Side-chain swaps in a minibinder against a GCN5 family acetyltransferase

The starting design was a 69-residue minibinder that the model could not seat with confidence anywhere on its target, a GCN5 family acetyltransferase. All structures and binding outcomes below are computational estimates, and none was measured.

Target sequence: MEITTNTVSAKGIKFSLVESDREIARAYLYLMHNDLHQEPFGLLEDVYVAEDNRGRGLGTQLVKQVIQEAREQGCYKLIATSRKSRSKVHQLYTRLGFQEHGLEFRIDF

Starting design: ELKEENSMEKIEAKPLPGGRYEVVVYIPLRDKNGRRLPLIMEIGAENAAEAAAVVAQQEEQAERRRRRQ

Modelled complex:
């Protein structure tokens, strides 16, 4: 007996803020399609703001644009993850409309 | 302070190598020279026709906005 496998599609969108030829902030939105929904869902990952540029609202603007792009791409949901210790990130996501929904489980290789 | 809108405009779009395209949106934050910061989105496309269609759509919308100004 064999496990059947089928390919599903995904694509990524990188968001970059560049100042003086340097990437000072970035985030990634991954769009996932499967056969359970006609609409994709989004995954927001790897939000980063360069340390010397924090406090300028760059993270807020990145995440706002990710949310808008997920809507424009027709996503039925957008998932964002963050470490338990990152309370400022949790506050940002809540302020922008995310709700605490579930737990992230991680295996490191 | 600046008002933020969900209708913030995508201003520039062009195809990139490898079946991707680039869209630039100017956010309501400014660099040290007072210019609005560009947010660059690099988006994959499944084929050249799809990439070209996205670029054409974005360019047409940007042109309409310039005419209204």
């Amino acid at each position: 007996m064999e496990i059947t496998t089928n390919t599903v599609s995904a694509k990524g969108i990188k968001f970059s803020l560049v100042e003086s030829d340097r990437e000072i902030a970035r985030a990634y939105l991954y769009l996932m399609h499967n056969d359970l929904h006609q609409e994709p869902f989004g995954l927001l990952e790897d939000v980063y703001v360069a340390e010397d540029n924090r406090g300028r609202g760059l993270g807020t603007q990145l995440v706002k644009q990710v949310i808008q792009e997920a809507r424009e791409q027709g996503c039925y949901k957008l998932i964002a993850t963050s470490r338990k210790s990152r309370s400022k990130v949790h506050q940002l996501y809540t302020r922008l409309g995310f709700q605490e929904h579930g737990l992230e489980f991680r295996i490191d290789f | 302070e600046l008002k933020e809108e969900n209708s913030m405009e995508k201003i520039e779009a062009k195809p990139l190598p490898g079946g991707r395209y680039e869209v630039v949106v100017y956010i309501p934050l400014r660099d040290k020279n007072g210019r609005r910061l560009p947010l660059i989105m690099e988006i994959g496309a499944e084929n050249a026709a799809e990439a070209a269609a996205v670029v054409a759509q974005q360019e047409e919308q940007a042109e309409r906005r310039r005419r209204r100004q």

Swaps are always in the binder. Each design was made from, and compared with, the best one so far, called the working design.

Design 1. L29M exchanged one nonpolar side chain for another in the binder's second strand, where the leucine had no dependable contacts to assess. Predicted binding was essentially unchanged. The binder still lacked a settled position, and the starting sequence remained the working design.

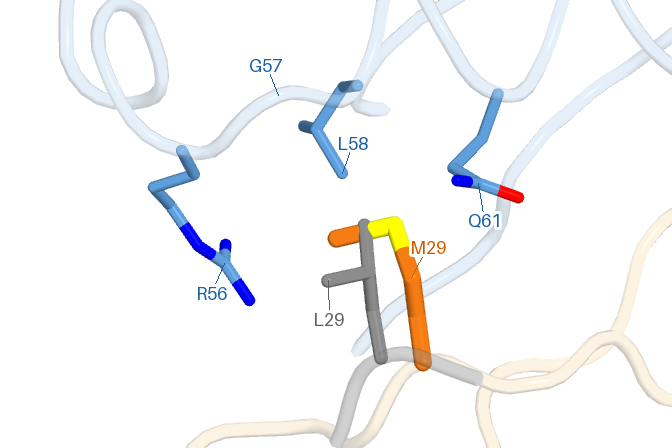
The L29M swap near target R56, G57, L58 and Q61, with the old side chain in gray, the new one in orange and target residues in blue. In every panel, a dashed line is a polar contact in that particular model; some don't hold up in repeat predictions, and the text doesn't count them.

Design 2. G44P replaced a glycine in the third strand, likewise without assignable contacts. This design was predicted to bind more tightly and became the working design. The binder now had a defined position, with P44 resting against target K11 and G12. Proline restricts the backbone and offers a nonpolar ring, and either property may have helped to anchor the strand.

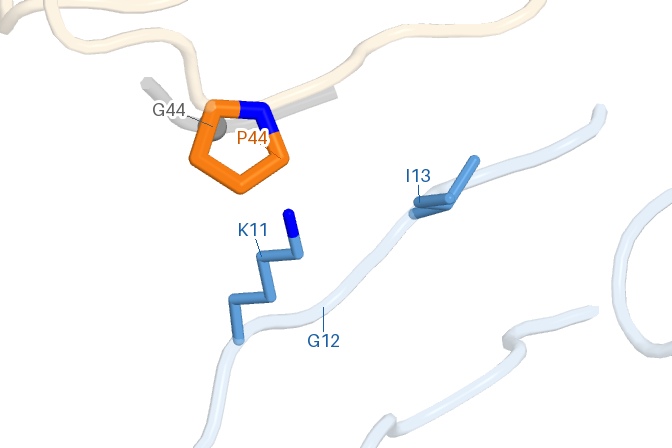
The G44P swap beside target K11, G12 and I13.

Design 3. I43L altered the neighboring residue, which lay against target I13. By the model, binding was about as likely as before, so the swap was left behind. Leucine kept the I13 contact, suggesting that the branching of the side chain mattered little here.

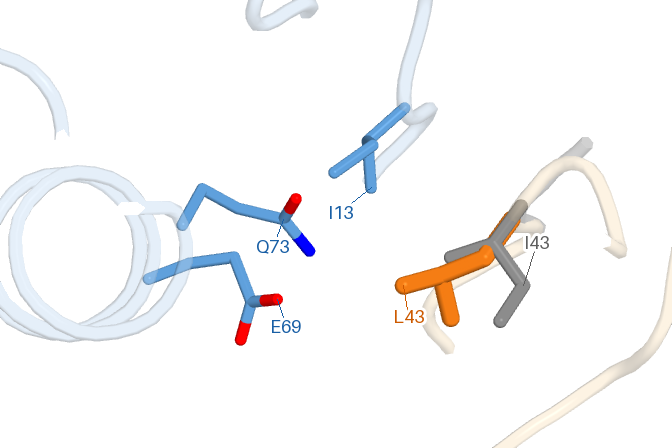
The I43L swap with target I13, E69 and Q73.

Design 4. R20Y replaced a second-strand arginine that hydrogen-bonded to the backbone of target G12. The prediction hardly moved, and R20 stayed. Tyrosine only grazed G12, so the lost hydrogen bond had probably been contributing little.

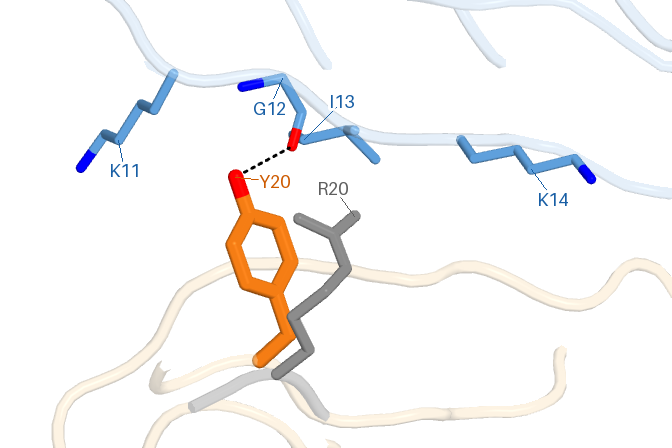
The R20Y swap near target K11, G12, I13 and K14.

Design 5. Q61R changed a glutamine in the binder's helix that leaned on target Q68 and hydrogen-bonded to target E72. Predicted affinity stayed level, and the working design was retained. The arginine still touched Q68 and made salt bridges with target E69 and E72. Ion pairs on a protein surface often barely repay the cost of displacing water, which may explain the lack of gain.

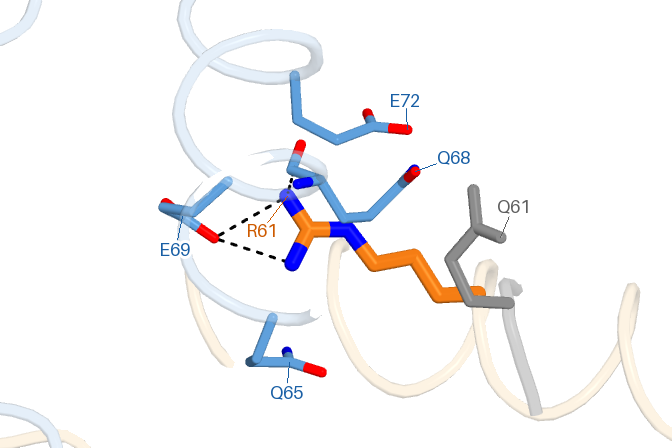
The Q61R swap with target Q65, Q68, E69 and E72.

Design 6. I43R put a positive charge in place of the isoleucine touching target I13. The result was predicted to bind far more tightly and took over as the working design. R43 maintained the I13 contact and added a salt bridge to target E69. The binder also shifted, pairing its D31 with target R56 while its I27 and P28 gave up their contacts. Position 43 lay between nonpolar and charged target residues, so a carbon stem with a charged tip plausibly suited both.

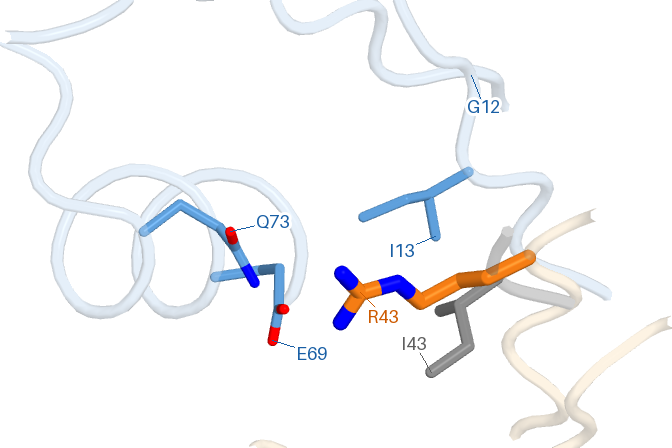
The I43R swap with target G12, I13, E69 and Q73.

Design 7. P38R+M41I changed the third strand in two places. P38 had only brushed target S16, L17 and V18, while M41 lay against target F15 and E69. Tighter binding was predicted, and both swaps were carried forward. R38 formed a backbone hydrogen bond with V18, I41 kept the F15 contact, and binder L2 settled onto target L17, L58 and Q61. Unlike proline, arginine has a backbone NH to donate, and isoleucine favors strands. Either swap might have helped, and their effects could not be separated.

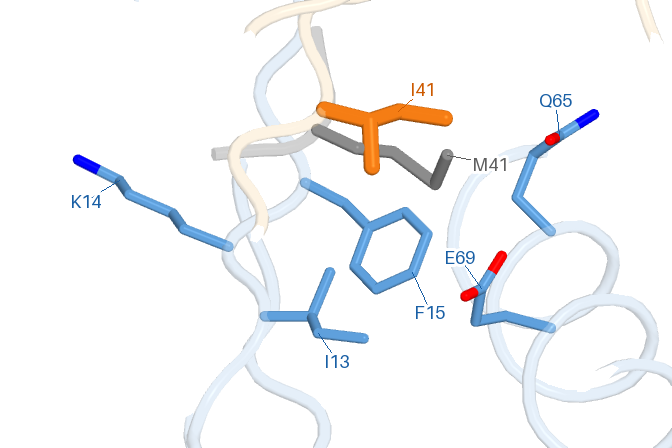
The M41I swap with target I13, K14, F15, Q65 and E69.

Design 8. M8D introduced an acid at a loop position that had no lasting contact with the target. The model found it about equally likely to bind, and M8 was kept. The aspartate found no partner either, consistent with a position outside the interface.

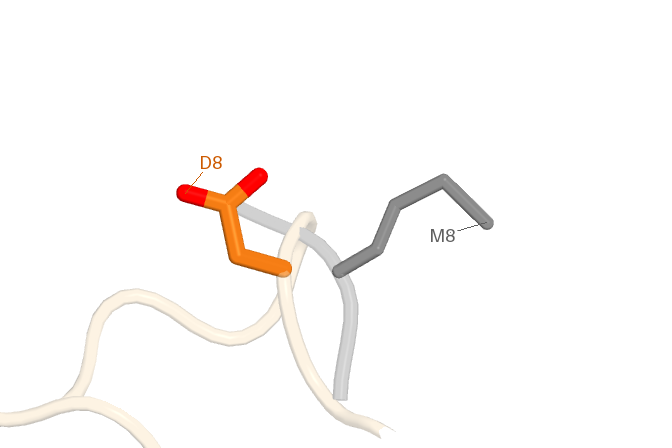
The M8D swap, with no target residue near enough to show.

Design 9. L37G removed a third-strand side chain that rested on target E19 and I24. Binding was predicted to be much weaker, so L37 stayed. Glycine made only glancing contact with target V18 and E19, and binder D31 ended up near the like charge of E19. The leucine had probably both covered nonpolar surface and steadied the strand, neither of which glycine does well.

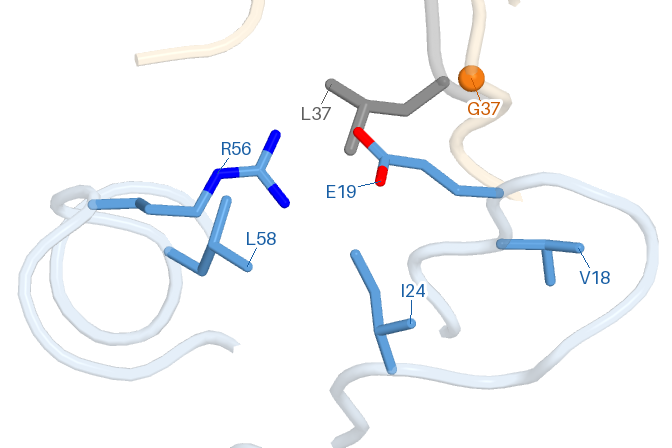
The L37G swap with target V18, E19, I24, R56 and L58.

Design 10. N6V+R35E combined a loop swap with a charge reversal in the third strand. N6 had no regular partner, whereas R35 formed a salt bridge with target E19, despite lying near the positive target R56. The pair was far less likely to bind, by the model, and was discarded. Neither new residue held a contact, and the binder moved, pulling L2 off target L17, L58 and Q61. Losing the attraction to E19 was a plausible cause, though N6V could not be excluded.

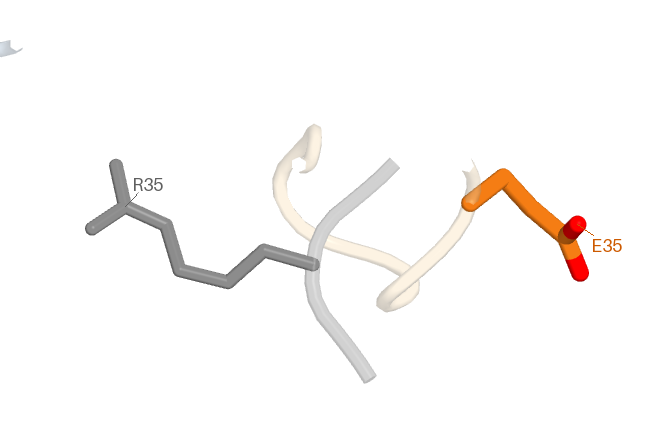
The R35E swap, with the old binder overlaid on the new pose and no target residue in range.

Design 11. R38K kept the positive charge at a residue whose backbone hydrogen-bonded to target V18. This design was predicted to bind much more weakly, and arginine was retained. Lysine preserved the hydrogen bond and even packed against V18, yet the binder shifted and its L2 lost hold of the target. The local contacts did not explain so large a drop.

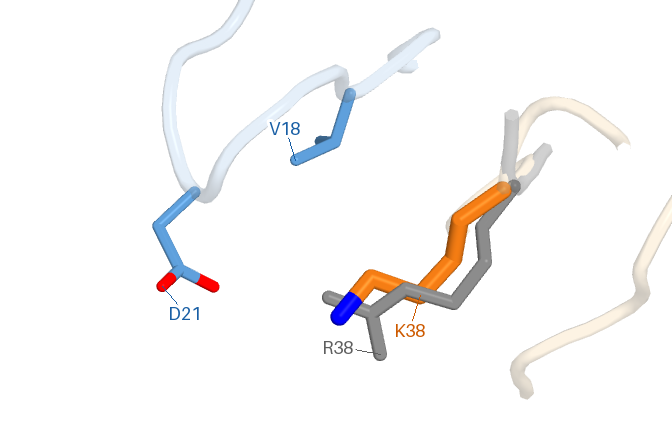
The R38K swap beside target V18 and D21.

Design 12. L2K placed a charge on the loop residue that nestled against target L17, L58 and Q61. Predicted binding weakened sharply, and L2 stayed. Lysine made no stable contact, and the repositioned binder lost the salt bridges from its D31 to target R56 and from its R35 to target E19. The target's leucines offered a largely nonpolar patch, where burying a charge would probably be costly.

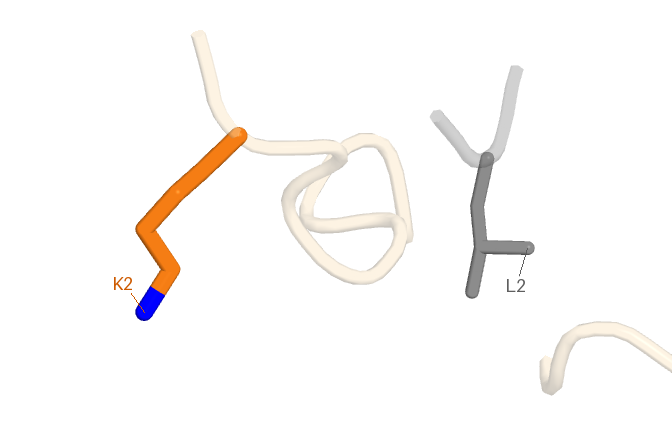
The L2K swap, with the old binder superimposed on the new pose and no target residue close enough to draw.

Design 13. E59P put proline into the binder's helix, replacing a glutamate with no consistent target contact. The model rated binding far less likely, and the swap was dropped. P59 made no steady contact either, but the binder moved and its L2 left the patch. Proline interrupts helical hydrogen bonding, so the effect may have come through the binder's own fold.

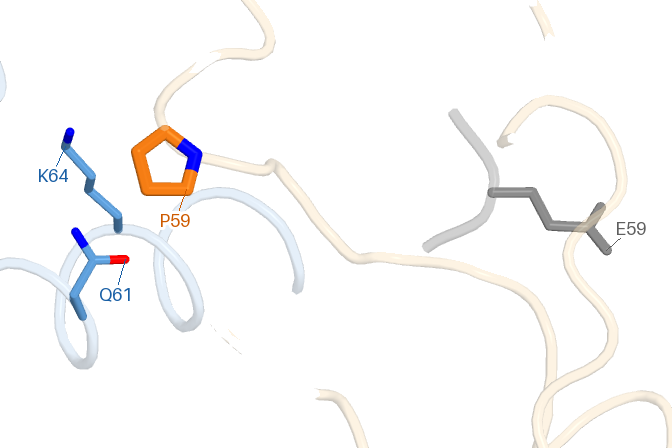
The E59P swap near target Q61 and K64, with the old binder overlaid on the new pose.

Design 14. R43E reversed the charge of the residue that touched target I13 and paired with target E69. Predicted binding was about the same, so R43 remained. Although close to the like charge of E69, the glutamate kept the I13 contact, formed a salt bridge with target K11 and hydrogen-bonded to target Q73. Apparently either sign of charge could find a partner here.

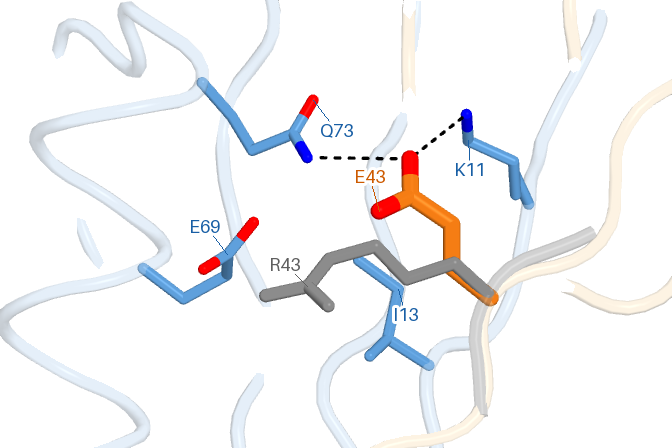
The R43E swap with target K11, I13, E69 and Q73.

Design 15. I41M+R43V replaced the isoleucine on target F15 and the arginine spanning target I13 and E69. Much weaker binding was predicted, and neither swap was adopted. M41 touched both I13 and F15, but V43 scarcely reached I13 and could form no salt bridge. The binder shifted and its L2 came away. Loss of the charge at 43 would fit the earlier designs, although the methionine may also have contributed.

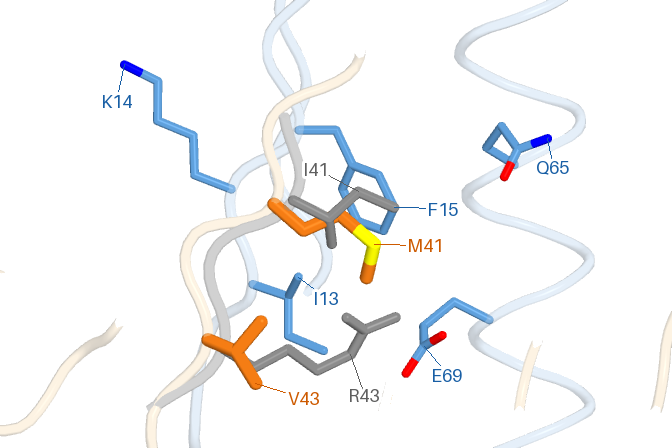
The I41M+R43V swaps with target I13, K14, F15, Q65 and E69.

Design 16. L2Q+R64E changed the leucine on target L17, L58 and Q61, together with a helix arginine that had no steady partner. By the model, this design was much less likely to bind, and it was set aside. Neither replacement engaged the target, and the binder moved, breaking the salt bridges of its D31 and R35. The resemblance to L2K suggested that the patch disfavored polar side chains, but R64E was never tested alone.

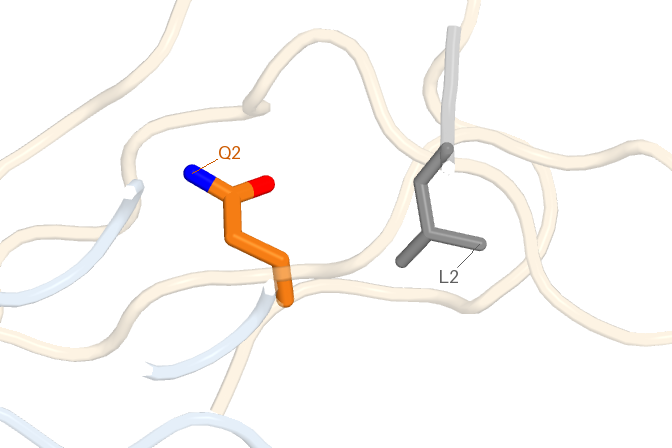
The L2Q swap, with the old binder laid over the new pose and no target residue within range.

Design 17. L2M put methionine in place of the same leucine on target L17, L58 and Q61. Predicted affinity held steady, leaving the working design as it was. M2 reached L58 and Q61, though not L17, and binder L29 also came against target Q61. Nonpolar character therefore seemed more important at position 2 than exact shape.

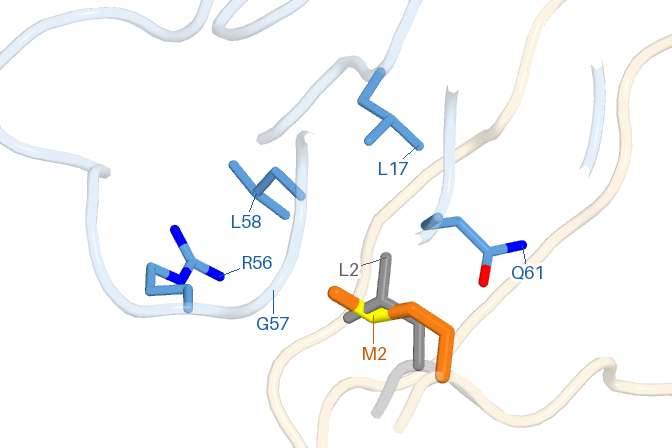
The L2M swap with target L17, R56, G57, L58 and Q61.

Design 18. I41K+R43I moved the positive charge along the strand, from the residue contacting target I13 and E69 to the one lying on target F15. The design was predicted to bind far more weakly and was not kept. K41 touched F15 and took over the salt bridge to E69, and I43 touched I13, but the binder shifted and its L2 disengaged. An ion pair with E69 was seemingly not enough by itself, though the drop could not be assigned to either swap.

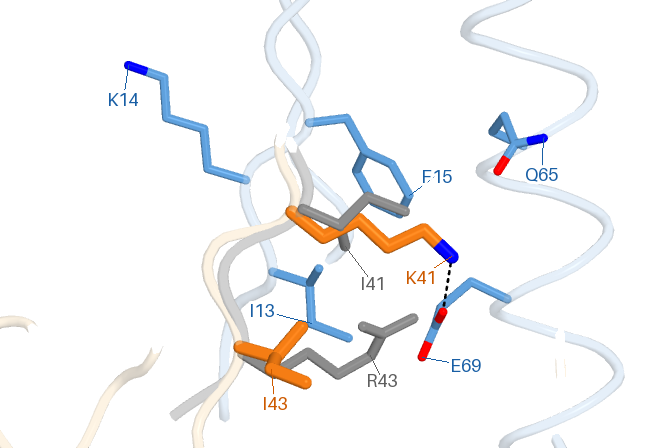
The I41K+R43I swaps with target I13, K14, F15, Q65 and E69.

The best overall was design 7, carrying P38R+M41I+R43 with P44, the product of swaps P38R+M41I+I43R+G44P. It was predicted to bind far more tightly than the start, with a confidently modelled interface.

Final design: ELKEENSMEKIEAKPLPGGRYEVVVYIPLRDKNGRRLRLIIERPAENAAEAAAVVAQQEEQAERRRRRQ

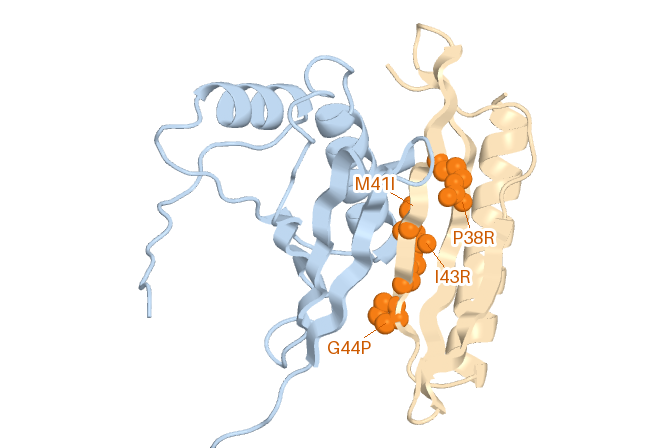
The whole final complex, with the target in pale blue, the binder in pale orange and side chains that differ from the start as orange spheres.

For this target, the predictions favor a binder that lays a strand alongside the target's own, with backbone hydrogen bonds from binder R38, I40 and E42 to target V18, S16 and K14. Nonpolar side chains line that pairing: binder L37 on target E19 and I24, L39 on L17 and Q65, I40 on V18, I41 on F15 and P44 on K11. Position 2 calls for leucine or methionine against the patch around target L58. Position 43 does best with a charged side chain that can touch target I13 while pairing with E69 or K11. Salt bridges from binder D31 to target R56 and binder R35 to target E19, plus a hydrogen bond from binder Q61 to target E72, complete the interface.

The predictions argue against a charge at position 2, glycine at 37, proline at helix position 59 and, for unclear reasons, lysine at 38. On the less direct evidence of paired swaps, they also discourage glutamine at 2, an acid at 35, and trading the charge at 43 for a branched nonpolar side chain.